# Designing a minibinder for a Sphingomonas Hpt domain

The starting design is a helical minibinder of 89 residues that rests its first and fourth helices against an Hpt domain-containing protein from an unclassified Sphingomonas. Nothing here comes from experiment: the structures and the effects on binding are all computed predictions.

Target: MEDDFTRMLADRFRTRAASDYSGLLDALQANDLERVFALSHALSGTAGTLGFPEISKHAENLERAVDAGQTDVWQVAYPLVEALRALSCGTDGS

Starting design: ELSLKRKLENFVELLSLLLDDEGFAEVVKELREILNNDDPKEAFEKIFKKMIKVYKKMVESEGVDEEEIRAIERMIKNFQKLYEKNFLN

Predicted complex (target, then binder):
């Protein structure tokens, strides 16, 4: 097997997406903004490097909104939630 | 490029993808806690020590894929480069 470091990390990021999706939804529903920030912060720092630039952009927007003290974060969170859901479902289903 | 703390946080989150096995869950928790409670230089040293410990554990373990060992080796090398860039001349 060839040593494909970035591809290995990206595959693991994709596999974790279902957990990140559920965790983000739980945090949003609980209005746990500290946890929303932590999840968005982690995703914004890793997703772009691994080939998921939309997730990185959406996570950065959410992170900034929480950091700025916004009380209505659902508007900014929806794109990230949807992107994680889509990644966790996979288009390759077979 | 961001602050050193942000770079370390990003590094730890990337490393967590390699350490997604149940046997390393406590290590990942400890790595995140180091970032919350330590200054950046001390955090760097503690993270490095834990990565070496993980590496040795993987090398000693039966059935660990060579690809995973090489991945942790690359992460250690990348971490050393990050240290050199931020703390050495």
């Amino acid at each position: 097997m060839e040593d494909d470091f970035t591809r290995m990390l990206a595959d693991r990021f994709r596999t974790r997406a279902a957990s990140d999706y559920s965790g983000l939804l739980d945090a949003l529903q609980a209005n746990d903004l500290e946890r929303v920030f932590a999840l968005s912060h982690a995703l914004s720092g890793t997703a772009g490097t691994l080939g998921f630039p939309e997730i990185s952009k959406h996570a950065e927007n959410l992170e900034r909104a929480v950091d700025a003290g916004q009380t209505d974060v659902w508007q900014v969170a929806y794109p990230l939630v949807e992107a994680l859901r889509a990644l966790s479902c996979g288009t390759d289903g077979s | 490029e961001l602050s050193l703390k942000r770079k370390l946080e990003n590094f730890v989150e990337l490393l967590s993808l390699l350490l997604d096995d149940e046997g390393f869950a406590e290590v990942v928790k400890e790595l995140r806690e180091i970032l919350n409670n330590d200054d950046p230089k001390e955090a760097f040293e503690k993270i490095f020590k834990k990565m070496i410990k993980v590496y040795k554990k993987m090398v000693e373990s039966e059935g660990v894929d060579e690809e995973e060992i090489r991945a942790i080796e690359r992460m250690i090398k990348n971490f050393q480069k990050l240290y050199e860039k931020n703390f050495l001349n």

The binder's first helix runs from the target's His41, past Gly45 and Thr46, to a patch formed by Leu9, Arg12, Phe13 and Arg16. Its fourth helix covers the target's Phe5 and Met8. Each mutant is made from the best design so far, called the template, and ranked against it. Substitutions always refer to the binder.

1. What does Lys29Glu do, reversing a charge in the second helix at a position with no steady target contact? The mutant ranks about the same, and the template stays. Glu29 makes no steady contact either. The binder's Arg32 no longer sits near the like-charged Arg16 of the target, but this brings no evident benefit.

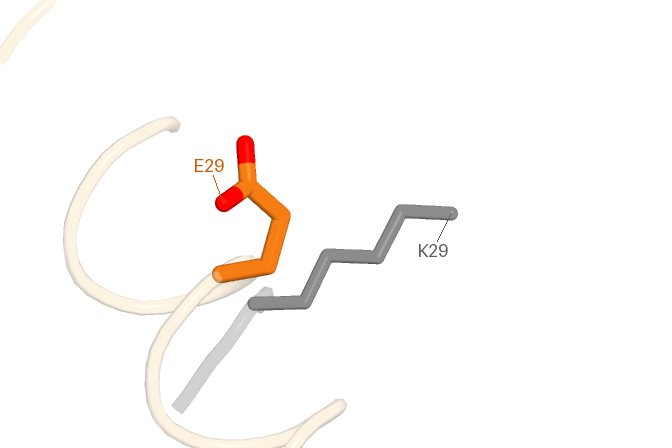
Lys29Glu, with the old side chain in gray and the new in orange; target residues, blue in the close-ups, are too distant to appear here. Each close-up shows one of several predicted models, with close polar atoms joined by dashes; the text follows the consensus of the predictions, so the two can differ.

2. How does Asn10Ile/Asp39Ser/Ala71Met fare, given that Asn10 lies on the target's Gly45, Asp39 is in a loop off the interface, and Ala71 touches the target's Phe5? It ranks better and becomes the template. Ile10 still covers Gly45 and Ser39 stays clear, while Met71 reaches the target's Met8 and Leu9 as well as Phe5. Added nonpolar packing plausibly outweighs the losses, which include a salt bridge from the binder's Arg6 to the target's Glu63, though no substitution can be credited alone.

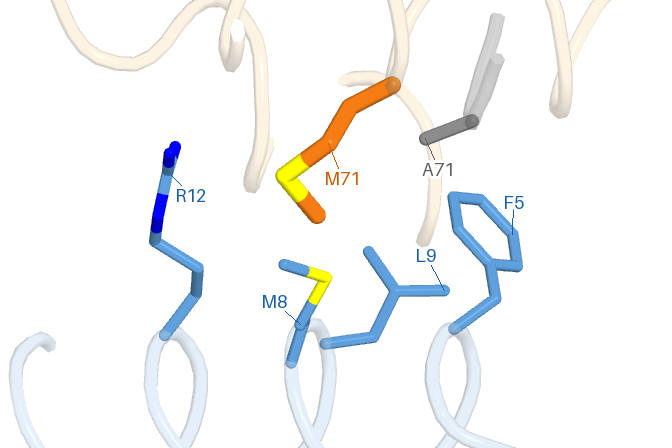
Ala71Met beside the target's Phe5, Met8, Leu9 and Arg12.

3. Glu9 hydrogen-bonds to the target's His41, Leu14 nestles against its Thr46, Thr49 and Leu50, and Glu67 touches its Met8. What follows from Glu9Asp/Leu14Tyr/Glu67Arg? The mutant ranks far worse and is dropped. No reliable bound arrangement emerges, so there are no new contacts to inspect. Tyrosine may be too bulky for the leucine's place, but the shorter acid or the reversed charge could also contribute.

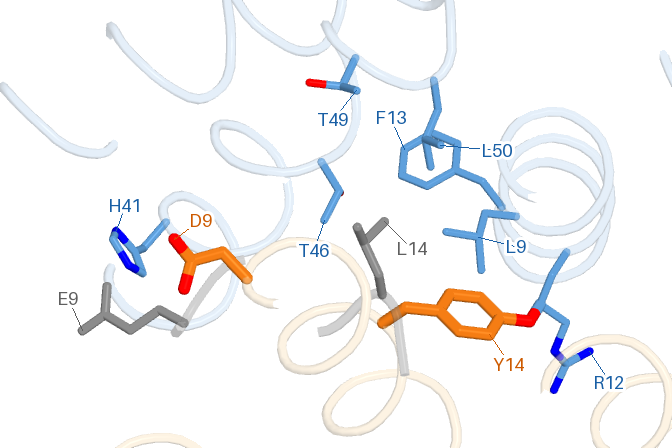
Leu14Tyr and Glu9Asp, with the target's His41, Thr46, Thr49 and Leu50 among the surrounding residues.

4. Glu13, in the first helix, rests on the target's Ala42. What is the effect of Glu13Lys alone? It ranks far worse, and the binder can no longer be placed with confidence. A contact with alanine hardly explains this, but a positive side chain may be unwelcome near the target's arginine-bearing patch.

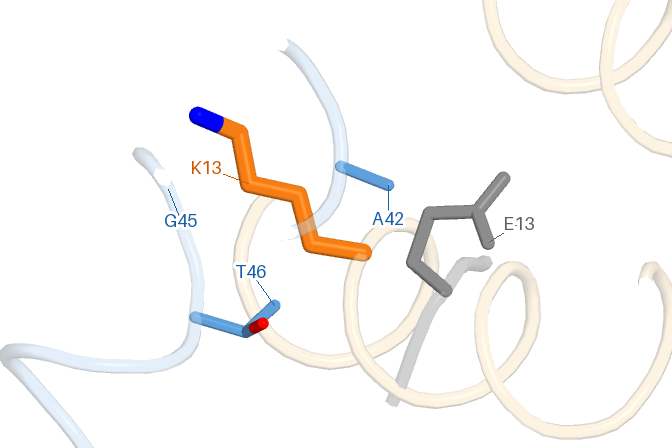
Glu13Lys near the target's Ala42, Gly45 and Thr46.

5. Arg6 lies against the target's His41 and hydrogen-bonds to it and to Ser44, Glu13 touches the target's Ala42, and Glu68 forms a salt bridge with its Arg12. Where does Arg6Lys/Glu13Asp/Glu68Thr land? It ranks worse, so the template stands. Asp13 keeps the Ala42 contact, Thr68 hydrogen-bonds to Arg12, and the binder's Glu67 takes up the salt bridge. Lys6 still bonds to the His41 side chain but loses its backbone and Ser44. Lysine lacks arginine's flat, branched hydrogen-bonding tip, which may account for the decline.

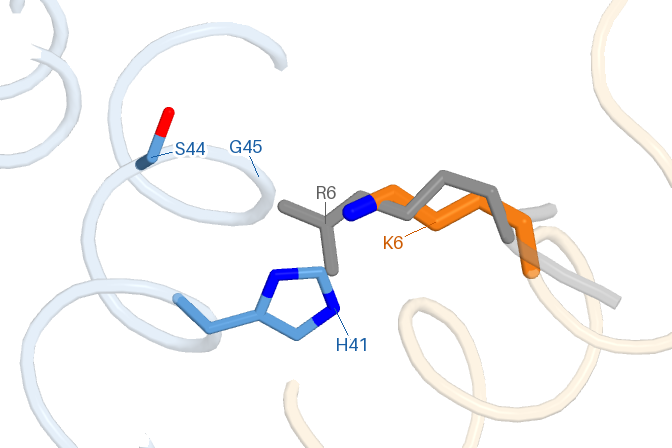
Arg6Lys beside the target's His41, Ser44 and Gly45.

6. What about Ser16Phe/Glu68Gln, which replaces a serine hydrogen-bonded to the target's Arg16 and the glutamate paired with its Arg12? This mutant ranks worse and is set aside. Phe16 leans on Arg16 without the serine's hydrogen bonds, and Gln68 holds Arg12 by a neutral hydrogen bond. The ring may be a poor exchange for polar contacts, although the two effects are not separated.

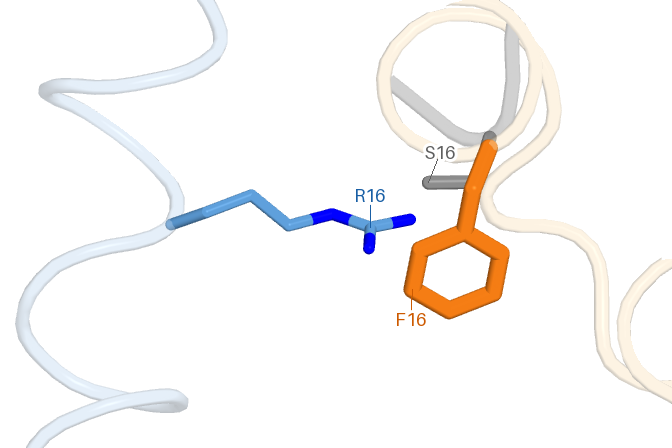
Ser16Phe next to the target's Arg16.

7. Glu13 and Glu68 meet the target's Ala42 and Arg12, and Met75 in the fourth helix lies on its Phe5. How does Glu13Asp/Glu68Asp/Met75Arg compare? The template holds, as the mutant ranks worse. Asp13 stays on Ala42, but neither Asp68 nor Arg75 keeps a steady contact, and their neighbors lose packing on the target's Phe5 and Met8. A charge at position 75 probably suits this nonpolar patch badly.

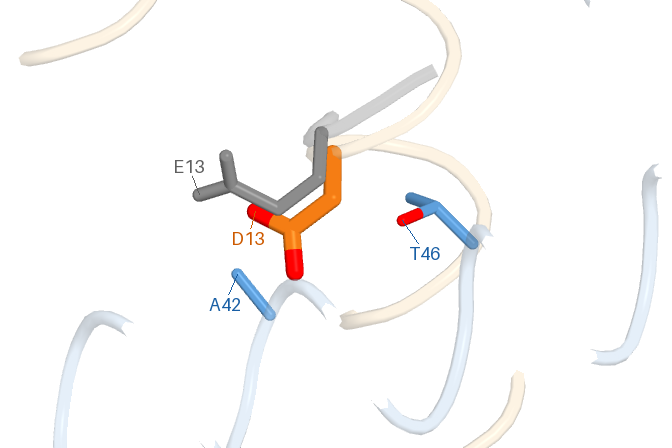
Glu13Asp with the target's Ala42 and Thr46.

8. Leu14 sits against the target's Thr46, Thr49 and Leu50. What happens with Leu14Phe by itself? It ranks far worse, with no dependable model of the complex. Phenylalanine is nonpolar like leucine, so shape is the likely problem. As the tyrosine mutant also suggested, this site seems to have no room for a rigid ring.

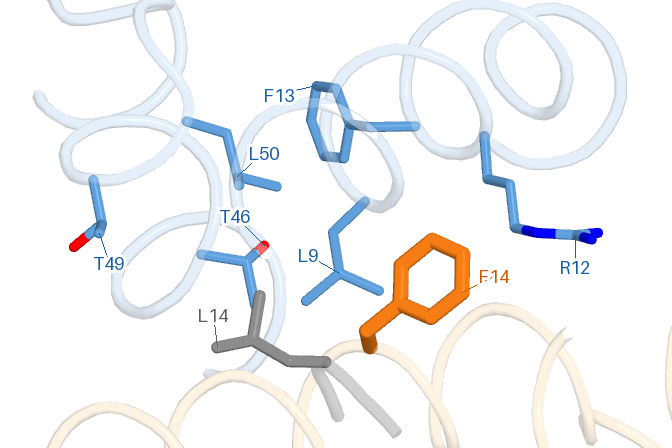
Leu14Phe amid the target's Leu9, Arg12, Phe13, Thr46, Thr49 and Leu50.

9. What comes of Glu68Ala/Arg74Gln, where Glu68 bridges to the target's Arg12 and Arg74 lies on its Phe5? The pair ranks better and is carried forward. Ala68 makes no steady contact, and Gln74 remains on Phe5. The target's Arg12 now pairs with the binder's Asp21 and Glu22 and touches Met71. That rearrangement may be the gain, though either substitution could be responsible. It also suggests that losing Glu68's salt bridge need not explain the earlier declines.

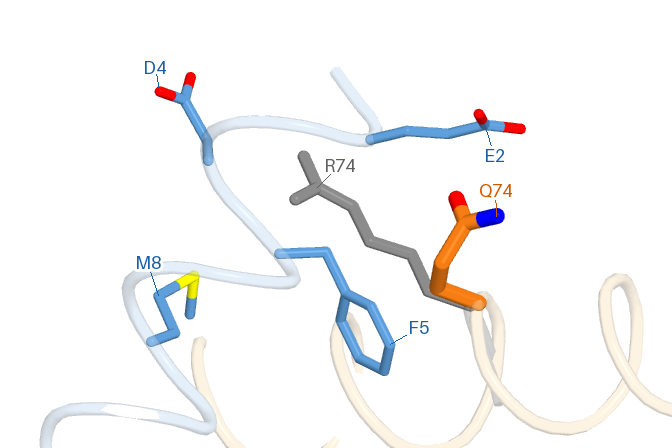
Arg74Gln near the target's Glu2, Asp4, Phe5 and Met8.

10. With Glu13 on the target's Ala42 and Asp21 now paired with its Arg12, what does Glu13Ser/Asp21Glu change? The ranking is essentially level, and the template is kept. Ser13 only grazes the target's Arg16, Ala42 and Thr46, and Glu21 only brushes Arg12. Neither original contact appears essential.

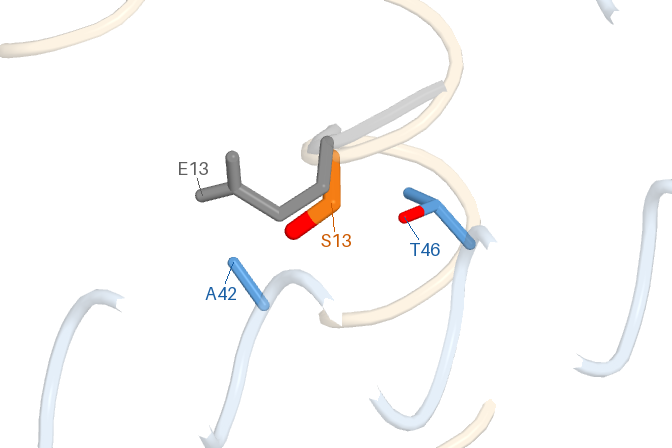
Glu13Ser beside the target's Ala42 and Thr46.

11. Leu17 is set among the target's Leu9, Arg12, Phe13 and Arg16. In the fourth helix, Asn78 skims the target's Phe5 and Lys81 pairs with its Glu2. How does Leu17Met/Asn78Ile/Lys81Asp rank? Far worse, and it is discarded. Ile78 settles on Phe5, but Asp81 loses the salt bridge. Met17 keeps Phe13 and Arg16 while trading Leu9 and Arg12 for the target's Thr46 and Leu50. Its unbranched chain may fill the site less well, and the charge reversal may add to the cost.

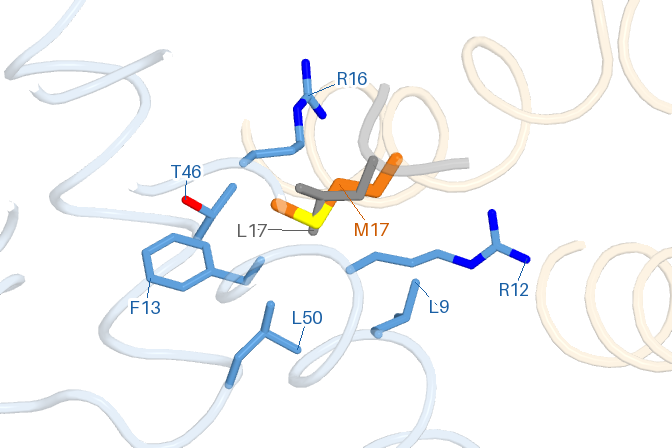
Leu17Met among the target's Leu9, Arg12, Phe13, Arg16, Thr46 and Leu50.

12. Arg6 holds the target's His41 and Ser44, while Leu17 contacts its Leu9, Arg12, Phe13 and Arg16. What is the result of Arg6Trp/Leu17Met? The mutant ranks far worse than the template, which remains. Trp6 lies on the target's Gly45 without the arginine's hydrogen bonds, and Met17 shifts as before. Contacts from the binder's Leu14 to the target's Thr49, and from Met71 to Phe5, also disappear. The shared methionine is suspect, but it is never tested alone.

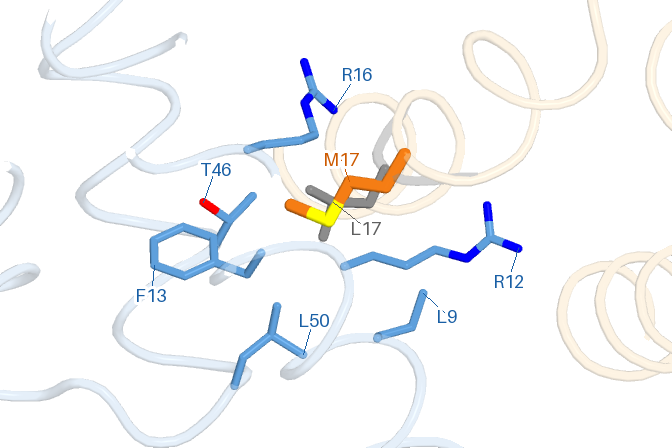
Leu17Met, with the target's Leu9, Arg12, Phe13, Arg16, Thr46 and Leu50 drawn.

13. How does Asp21Ser/Met75Gly do, replacing a salt-bridge partner of the target's Arg12 and a side chain on its Phe5? It ranks worse and is not kept. Ser21 still hydrogen-bonds to Arg12, while Gly75 hardly reaches Phe5. Since mutant 10 gave up the same salt bridge at no clear cost, glycine is the likelier cause: it removes packing and tends to destabilize helices.

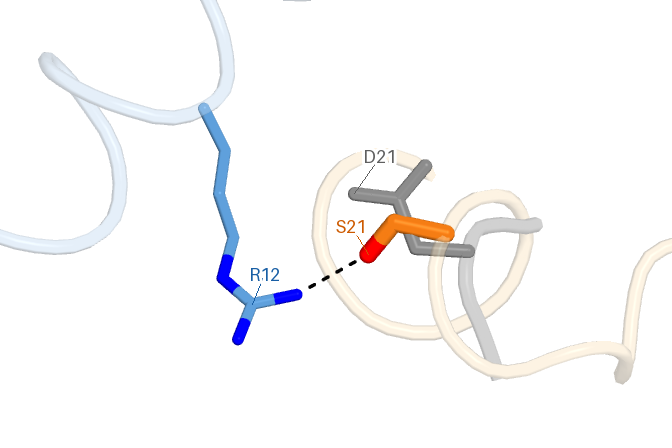
Asp21Ser next to the target's Arg12.

14. Met75 lies on the target's Phe5. What does Met75Phe do by itself? This mutant ranks better and takes over as the template. Phe75 keeps Phe5 and also reaches the target's Leu9. A broad aromatic side chain apparently covers this nonpolar patch more fully, consistent with the declines in the mutants carrying arginine or glycine here.

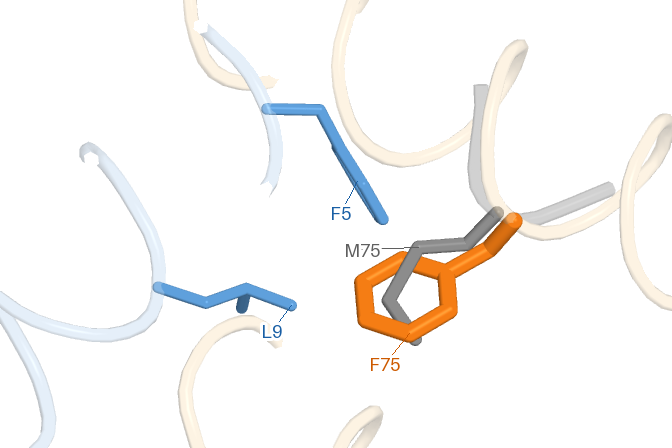
Met75Phe against the target's Phe5 and Leu9.

15. Glu13 touches the target's Ala42, Asp21 pairs with its Arg12, and Leu35 in the second helix is off the interface. Where does Glu13Asp/Asp21Glu/Leu35Ile fall? It ranks about even, leaving the template in place. Asp13 keeps Ala42, Glu21 is barely in reach of Arg12, and Ile35 stays clear. The binder's Arg6 loses its hydrogen bond to the target's Ser44, and the Ser16 backbone its bond to the target's Arg16, so these seem individually dispensable.

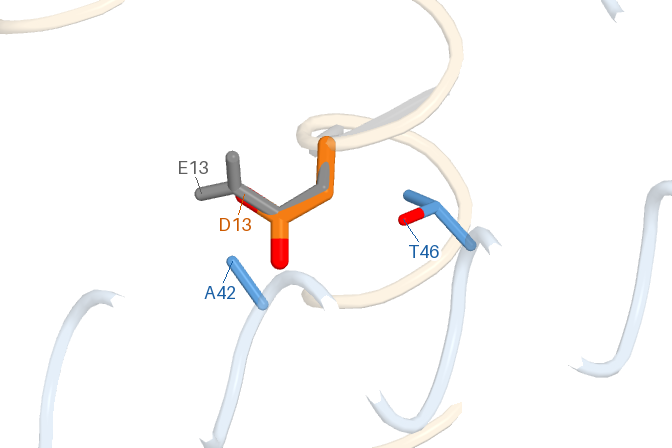
Glu13Asp near the target's Ala42 and Thr46.

16. What of Glu13Asp/Leu35Ile/Glu62Pro, which alters the residue on the target's Ala42, a second-helix leucine and a loop glutamate, the latter two without steady target contacts? The ranking hardly moves, and the template stays. Asp13 touches Ala42, while Ile35 and Pro62 remain off the interface. The loop seems to accommodate proline.

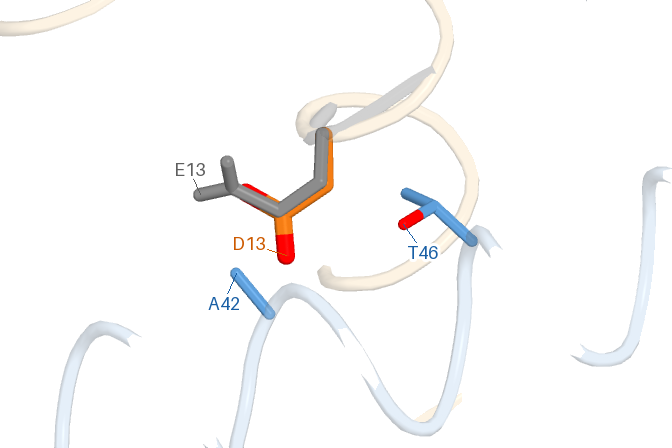
Glu13Asp alongside the target's Ala42 and Thr46.

17. Glu13 meets the target's Ala42, and Lys49 in the third helix has no steady target contact. How does Glu13Asp/Lys49Ala perform? It ranks much like the template and is not adopted. Asp13 preserves the contact and Ala49 makes none, so there is probably little for the target to sense.

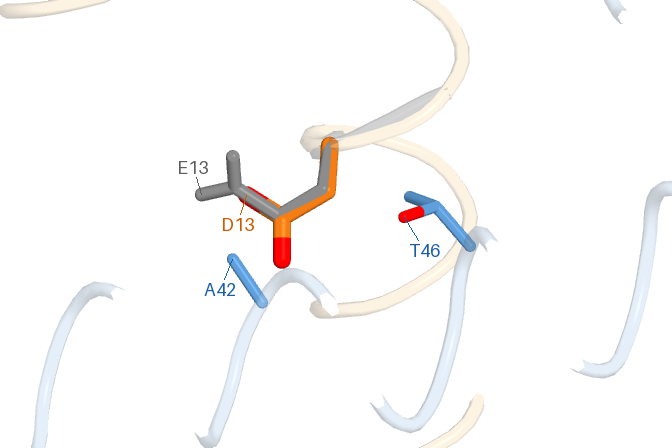
Glu13Asp, shown with the target's Ala42 and Thr46.

18. What does Glu13Asp do alone to the residue resting on the target's Ala42? It ranks no better or worse to speak of, and the template is retained. Asp13 makes the same contact. This suggests that the declines of mutants 5 and 7 came from their other substitutions, and that lysine's trouble here lies more in charge than in simply displacing glutamate.

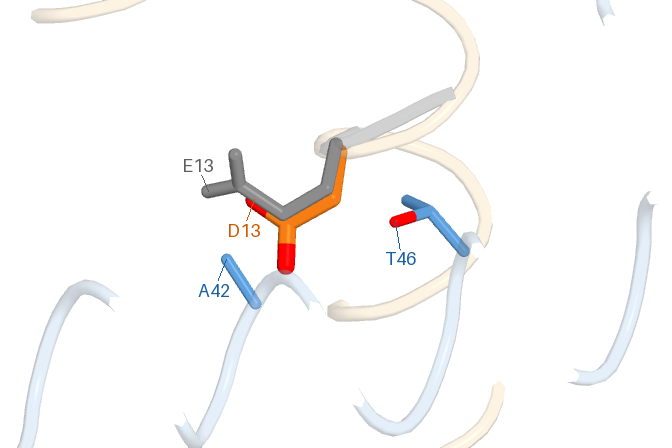
Glu13Asp by the target's Ala42 and Thr46.

The best design is mutant 14, which carries Asn10Ile, Asp39Ser, Glu68Ala, Ala71Met, Arg74Gln and Met75Phe. It ranks far better than the starting design, and its interface is predicted with confidence.

Final design: ELSLKRKLEIFVELLSLLLDDEGFAEVVKELREILNNDSPKEAFEKIFKKMIKVYKKMVESEGVDEEAIRMIEQFIKNFQKLYEKNFLN

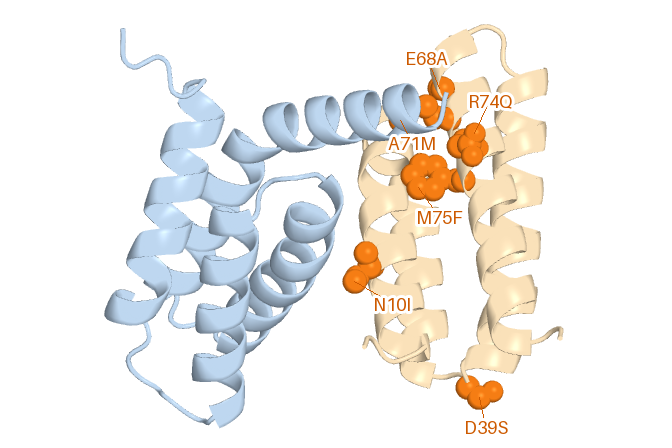
The final complex, with the target in pale blue, the binder in pale orange, and side chains that differ from the start as orange spheres.

For this target, the predictions favor large nonpolar side chains over its Phe5, Met8 and Leu9, supplied by the binder's Met71 and Phe75. In the first helix they favor Leu14 against the target's Thr46, Thr49 and Leu50, and Leu17 against its Leu9 and Phe13, with Ile10 over its Gly45. Polar contacts frame this core: the binder's Arg6 and Glu9 meet the target's His41, Ser16 and Asp20 meet its Arg16, nearby acids meet its Arg12, and Lys81 meets its Glu2. Binder position 13 accepts glutamate, aspartate or serine, and the changes tried away from the interface appear to matter little.

The predictions argue most directly against an aromatic ring at binder position 14 and lysine at 13. On the weaker evidence of combined substitutions, they also disfavor replacing Arg6, phenylalanine at 16, methionine at 17, and arginine or glycine at 75.